User: The target is Muconolactone isomerase domain-containing protein.

Target sequence: MCRPFFTNLAYMVYFQVYSKLPELTEDMISRIPEHRQKVDRLLALGRIVSYSVSFERDALWMTVYAANEMAVMDILADLPLNELLNPKITPLMFHLSPDMVTTPSWN

Starting minibinder sequence: MTVREAAWKAVVKAKRMLKNSTPKNRKQTAKDFKAFQKDAVKQLKDLLRNDPNPTDAVHTLYPHVPVFLKAVDRAIRTGTPLYPQ

In silico complex, binder last:
Amino acid sequence: MCRPFFTNLAYMVYFQVYSKLPELTEDMISRIPEHRQKVDRLLALGRIVSYSVSFERDALWMTVYAANEMAVMDILADLPLNELLNPKITPLMFHLSPDMVTTPSWN
Amino acid sequence: MTVREAAWKAVVKAKRMLKNSTPKNRKQTAKDFKAFQKDAVKQLKDLLRNDPNPTDAVHTLYPHVPVFLKAVDRAIRTGTPLYPQ
Repeated sequence: MCRPFFTNLAYMVYFQVYSKLPELTEDMISRIPEHRQKVDRLLALGRIVSYSVSFERDALWMTVYAANEMAVMDILADLPLNELLNPKITPLMFHLSPDMVTTPSWN
Repeated sequence: MTVREAAWKAVVKAKRMLKNSTPKNRKQTAKDFKAFQKDAVKQLKDLLRNDPNPTDAVHTLYPHVPVFLKAVDRAIRTGTPLYPQ
């Protein structure tokens, strides 16, 4: 290896995203289908790993796979309903789930 | 207001200004964006300077947000996509 392998590699990290959710306006409600379509696409691409809304619909959690916090914000800012969000973004040392998308299917 | 909250607002506004940029309004939008960029970078620097937890801001957000805003400025000024196709 001609260089330390960490300094020349793109590092992808799991981030936990939390946001309180306000009440929706009629305009926001009309944009929910487009918003869900974009979320579904990001889930299929593995950029968003999970997307959860509280039963009361006052809290949102996501796990996002990205190089850094700015890349997470970039993803979130492309969502149609991004104005609902005031995200708290926390890098995770690791993320484990039954699907283990980043782990080959041996689990 | 935290560095993270300021960064989020700056990213959202930058992307909105880019989305609303057209060939017809490009010159005015570029002028408005340059002013916004200057203010946003100054605000981030000021918040970082006074941040009680500067490690998070220094390592996660501050180096990347000014670079991102510079890329949006170029995209608006030149009428080119923010990311290569």

All structures, and all calls on whether binding rises, falls or holds, are computed rather than measured.

The first candidate makes p.Glu5Asp and p.Val11His in the binder's first helix. Glu5 grazes target Asn86, and Val11 rests against target Met70 and Met73. Determine whether binding rises.

Expert: No, predicted binding falls sharply, and no reliable binding arrangement emerges. Polar histidine probably suits the two greasy methionines poorly, though its effect isn't isolated. The starting design remains the template.

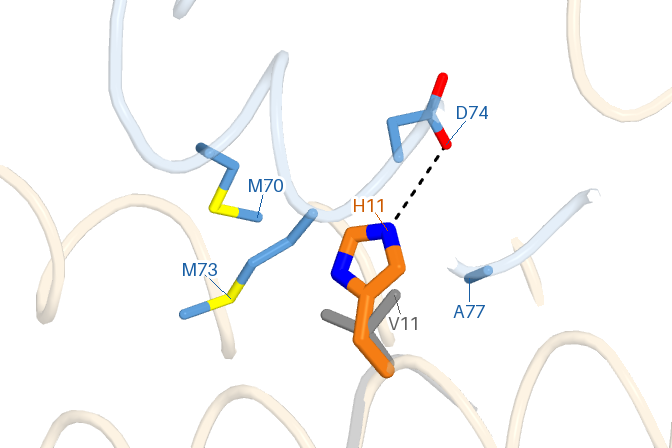
Binder edit p.Val11His, old side chain gray and new orange, with target Met70, Met73, Asp74 and Ala77 in blue. Dashes in these pictures mark polar contacts in a single prediction; the text goes by what most predictions agree on, which may be fewer bonds.

User: Would p.Val12Thr, p.Lys15Glu and p.Tyr83Asp be a gain or a loss? Val12 skims target Ala77 and Asn82, first-helix Lys15 forms salt bridges with target Asp74 and Asp78, and loop residue Tyr83 hydrogen-bonds to that same Asp74.

Expert: A large predicted loss, with no dependable placement. The two new carboxylates likely repel the target's aspartates.

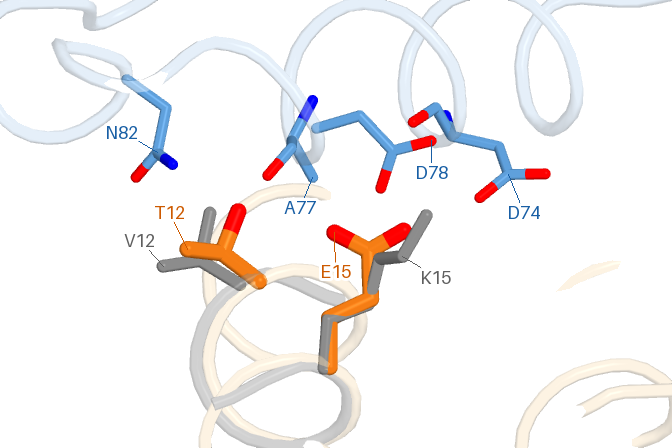
Edits p.Lys15Glu and p.Val12Thr, overlaid on the template's pose, near target Asp74, Ala77, Asp78 and Asn82.

User: Next come p.Arg4Phe, p.Lys15Arg and p.His64Tyr. First-helix Arg4 pairs with target Glu69, Lys15 with the aspartates, and third-helix His64 touches target Asn68 and Met70. Stronger or weaker?

Expert: Much weaker, as modelled, and the docking is uncertain. Losing Arg4's salt bridge may contribute, but the three effects can't be separated.

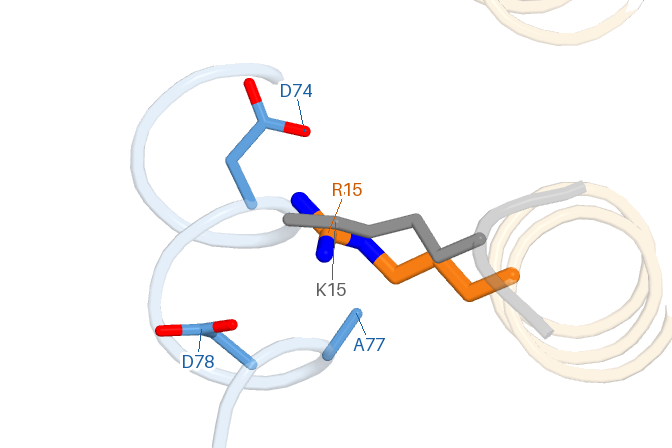
Edit p.Lys15Arg beside target Asp74, Ala77 and Asp78.

User: How do p.Glu5Leu and p.Lys15Glu affect recognition? Glu5 hardly reaches the target, while Lys15 holds both aspartates.

Expert: Predicted recognition suffers badly, leaving no convincing complex. Reversing the charge opposite two acidic residues is the likeliest cause.

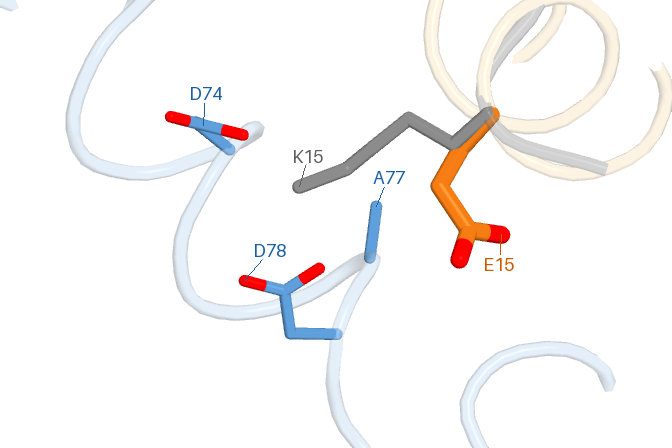
Edit p.Lys15Glu, overlaid on the template's pose, facing target Asp74, Ala77 and Asp78.

User: Determine whether binding rises after p.Leu61Tyr and p.Phe68Gln in the third helix. Leu61 lies against target Glu69 and Met73, and Phe68 against target Met70.

Expert: No, it is predicted to fall steeply, with no settled position. Tyrosine may crowd the leucine's space, while glutamine offers methionine less nonpolar surface.

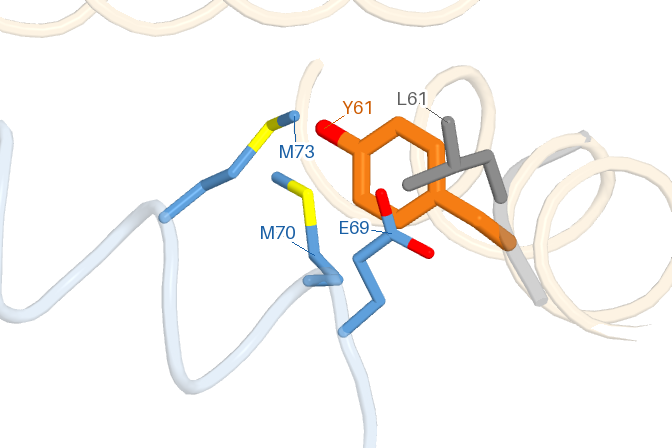
Edit p.Leu61Tyr with target Glu69, Met70 and Met73.

User: Are p.Glu5Ala, p.Ala7Gly and p.Lys15Met a gain or a loss? Glu5 is peripheral, Ala7 touches target Met73, and Lys15 bridges the aspartates.

Expert: A large computed loss, without a trustworthy fit. Methionine cannot form salt bridges, and glycine removes a methyl group and tends to loosen helices, so either could be responsible.

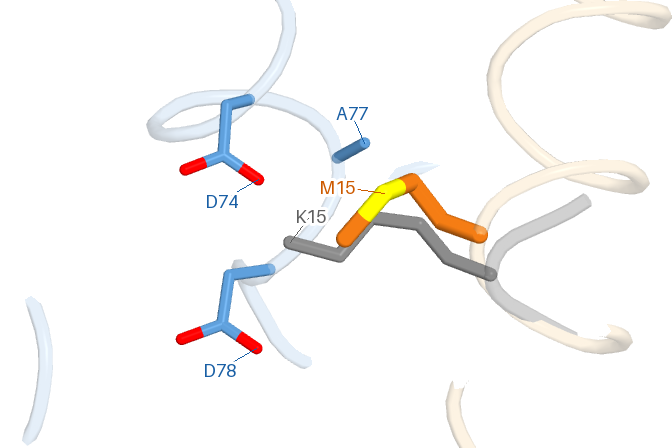
Edit p.Lys15Met near target Asp74, Ala77 and Asp78.

User: Stronger or weaker with p.Arg4Glu, p.Val11Ala and p.His64Val? Arg4 pairs with target Glu69, while Val11 and His64 both meet target Met70.

Expert: Far weaker by prediction, with no clear binding mode. Glutamate may repel target Glu69, and the smaller side chains probably cover the methionines less well.

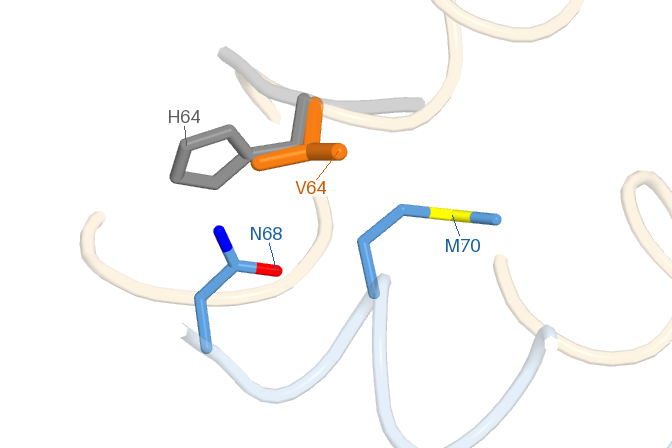
Edit p.His64Val, overlaid on the template's pose, beside target Asn68 and Met70.

User: I wonder how p.Glu5Lys, p.Lys15Arg and p.Val65Ala affect recognition. Glu5 brushes target Asn86, Lys15 engages the aspartates, and third-helix Val65 just reaches target Met70.

Expert: Modelled recognition suffers. Arg15 keeps both salt bridges but lacks lysine's hydrogen bond to the target Asp74 backbone. Lys5 bonds to the backbone of target Glu83 and Leu85, and the binder shifts, losing Arg4's salt bridge and Ala7's contact with target Met73. The new hydrogen bonds apparently don't make up for this.

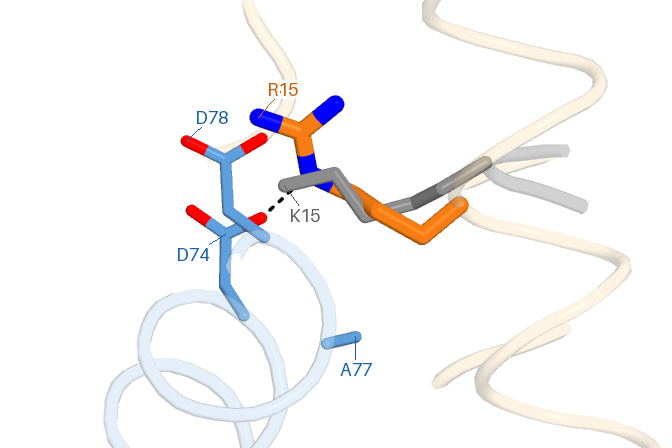
Edit p.Lys15Arg opposite target Asp74, Ala77 and Asp78.

User: Does binding rise after p.Gln28Glu, p.Thr60Ile and p.His64Tyr? Second-helix Gln28 has no lasting contact, Thr60 grazes target Glu69, and His64 meets target Asn68 and Met70.

Expert: No, predicted binding stays about flat, so the template is unchanged. Tyr64 keeps histidine's partners, while Glu28 and Ile60 make no steady contact. Position 64 seems to accept either ring.

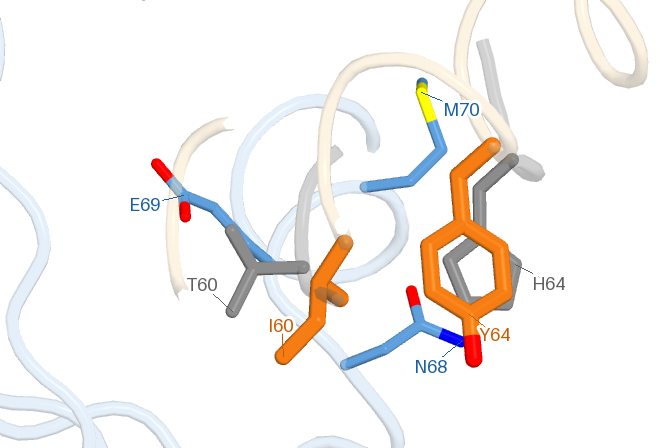
Edits p.His64Tyr and p.Thr60Ile with target Asn68, Glu69 and Met70.

User: Would p.Asp46Glu and p.Tyr83His be a gain or a loss? Second-helix Asp46 has no regular target partner, and Tyr83 leans on and hydrogen-bonds to target Asp74.

Expert: A predicted gain, and this candidate becomes the template. His83 keeps the hydrogen bond, and Glu46 stays off the interface. Binder Phe68 now reaches target Asp74, while His64 leaves target Asn68. These small shifts don't clearly explain the gain.

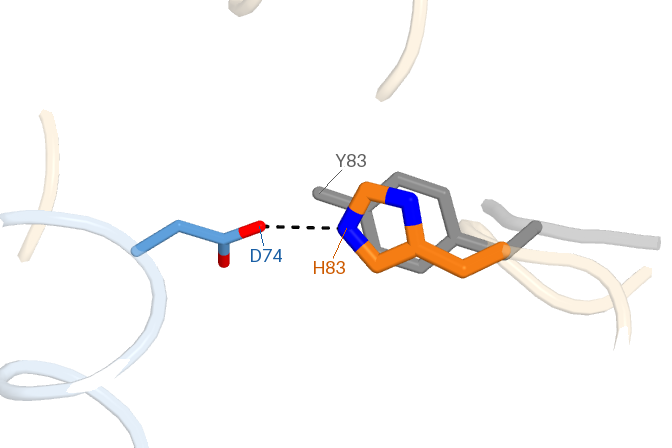
Edit p.Tyr83His beside target Asp74.

User: Pick stronger or weaker for p.Val11Phe with p.Val65Arg. Val11 sits on both target methionines, and Val65 skims target Met70.

Expert: Much weaker in the prediction. Phe11 contacts target Met73, Asp74 and Ala77, and Arg65 pairs with target Glu69. However, Arg4 loses its bridge to that glutamate, and Lys15 its backbone hydrogen bond. The added bulk probably disturbs a close fit.

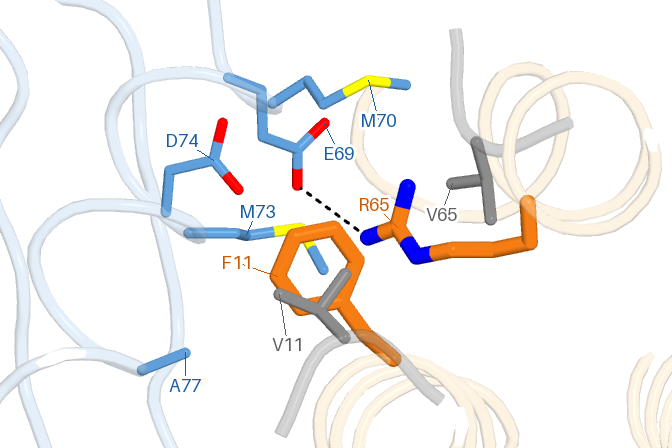
Edits p.Val11Phe and p.Val65Arg among target Glu69, Met70, Met73, Asp74 and Ala77.

User: What do p.Pro63Arg, p.Asp73Tyr and p.His83Tyr do to recognition? The binder's third-helix Pro63 and Asp73 lack steady contacts, and His83 bonds to target Asp74.

Expert: Predicted recognition improves, making this the template. Tyr83 again rests on the aspartate it bonds to, Phe68 leaves that aspartate, and Val65 settles against target Met70. Arg63 and Tyr73 gain no partners. Removing proline may steady the helix, but no edit earns sole credit.

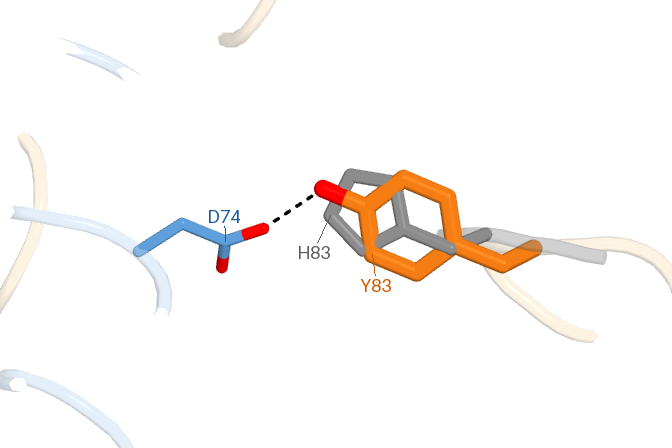
Edit p.His83Tyr next to target Asp74.

User: Determine whether binding rises with p.Trp8Val and p.Tyr83His. First-helix Trp8 nestles among target Met73, Leu76, Ala77, Asn82, Leu85 and Pro87, hydrogen-bonding to the Leu85 backbone. Tyr83 holds target Asp74.

Expert: No, expected binding drops sharply, with no reliable placement. Histidine at 83 is tolerated in an earlier candidate, so suspicion falls on valine, which can neither fill tryptophan's pocket nor supply its hydrogen bond.

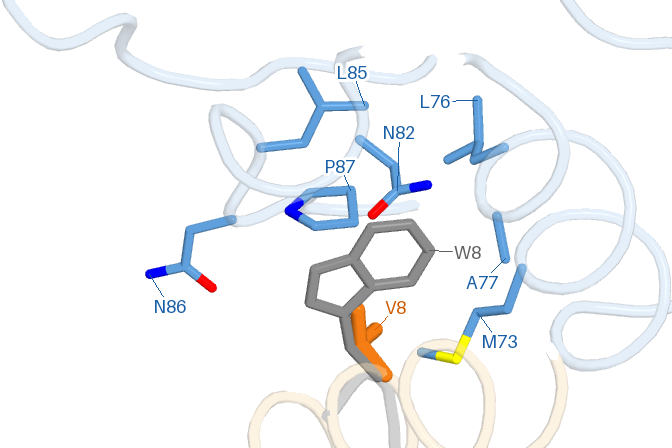
Edit p.Trp8Val, overlaid on the template's pose, amid target Met73, Leu76, Asn82, Leu85 and Pro87.

User: Gain or loss for p.Trp8Ile with p.Asp56Met? Trp8 fills that pocket, and third-helix Asp56 touches target Phe6.

Expert: A heavy predicted loss, and the complex is uncertain. Greasiness alone seems unable to replace the broad indole ring, although Met56 may contribute too.

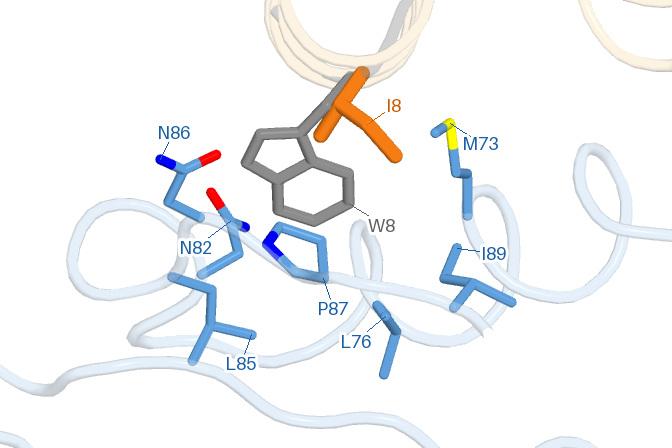
Edit p.Trp8Ile, overlaid on the template's pose, amid target Met73, Leu76, Asn82, Leu85 and Pro87.

User: Stronger or weaker after p.Arg4Ser and p.Pro66Val? In this template, Arg4 hydrogen-bonds to target Asn86 and the Pro87 backbone and lies along Lys88. Third-helix Pro66 has no stable contact.

Expert: Stronger, as computed, and both edits enter the template. Ser4 hydrogen-bonds to target Glu69, while Val66 stays off the interface. The short polar side chain may fit this edge better, or replacing proline may help the helix.

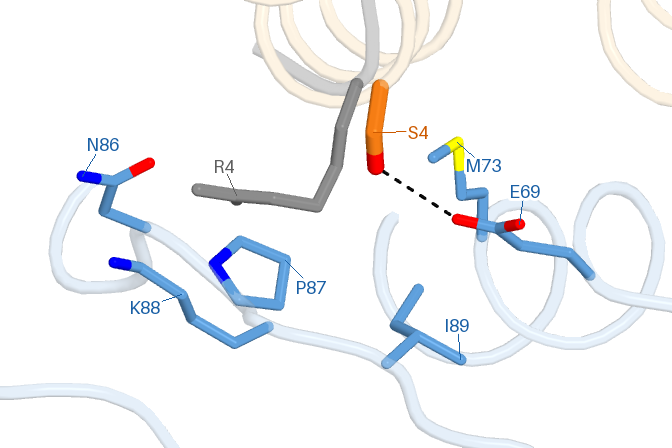
Edit p.Arg4Ser with target Glu69, Asn86, Pro87 and Lys88.

User: How does recognition respond to p.Ser4His, p.Val11Glu and p.Phe68Leu? Ser4 bonds to target Glu69, Val11 covers both methionines, and Phe68 touches target Met70.

Expert: It is predicted to suffer greatly, with no credible docking. Burying glutamate's charge against the methionines is a plausible cause, though the other edits may add to it.

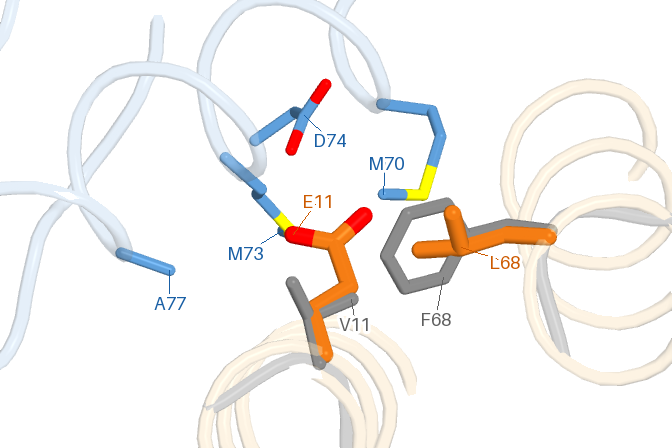
Edits p.Val11Glu and p.Phe68Leu, overlaid on the template's pose, near target Met70, Met73, Asp74 and Ala77.

User: Does binding rise after p.Ala7Ile and p.Lys15Glu? Ala7 abuts target Met73, and Lys15 still bridges the aspartates.

Expert: No, modelled binding falls steeply, and no arrangement is dependable. Charge repulsion again seems likely, which leaves isoleucine's own effect unknown.

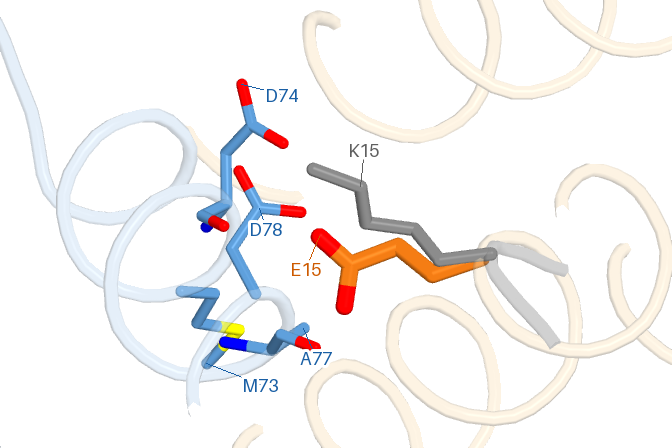
Edit p.Lys15Glu, overlaid on the template's pose, with target Met73, Asp74, Ala77 and Asp78.

User: Would p.Leu61Tyr and p.Val65Glu be a gain or a loss? Leu61 contacts target Glu69, Met70 and Met73, and Val65 shares that Met70.

Expert: A large predicted loss, with the binder's position unresolved. Tyrosine may again be too bulky, and glutamate brings negative charge to a nonpolar patch near target Glu69.

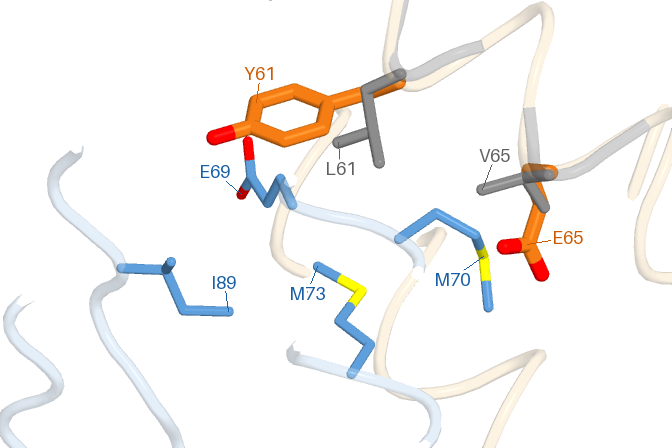
Edits p.Leu61Tyr and p.Val65Glu, overlaid on the template's pose, beside target Glu69, Met70 and Met73.

User: Which design is best overall, and what does this target want?

Expert: The template carrying p.Arg4Ser, p.Asp46Glu, p.Pro63Arg, p.Pro66Val and p.Asp73Tyr is predicted to bind far better than the start, with a confidently modelled interface.

Its sequence: MTVSEAAWKAVVKAKRMLKNSTPKNRKQTAKDFKAFQKDAVKQLKELLRNDPNPTDAVHTLYRHVVVFLKAVYRAIRTGTPLYPQ

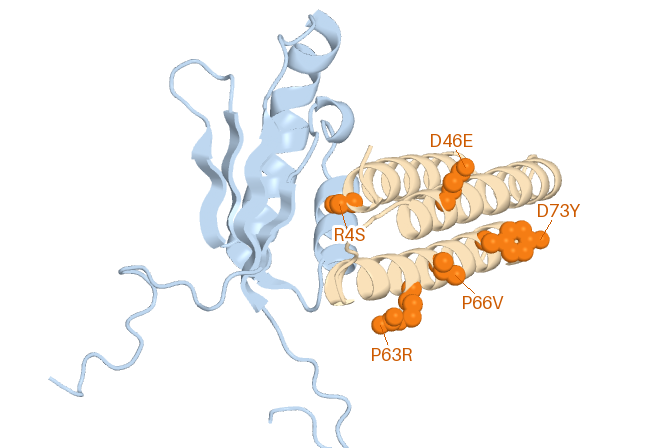
The final complex, target pale blue and binder pale orange, with side chains that differ from the start as orange spheres.

The predictions favor tryptophan at binder position 8, filling the pocket and bonding to the target Leu85 backbone, and a positive side chain at 15, preferably lysine, facing target Asp74 and Asp78. Over target Met70 and Met73, they favor closely fitting nonpolar residues: binder Ala7, Val11, Leu61, Val65 and Phe68. At the edges, serine suits position 4, and histidine or tyrosine serves at 64 and 83. Replacing the third helix's prolines may also help.

Because every candidate combines edits, these preferences are inferences. The predictions argue against shrinking Trp8, removing or reversing the charge at 15, adding bulk at 11 or 61, and placing charged side chains against the target's methionines.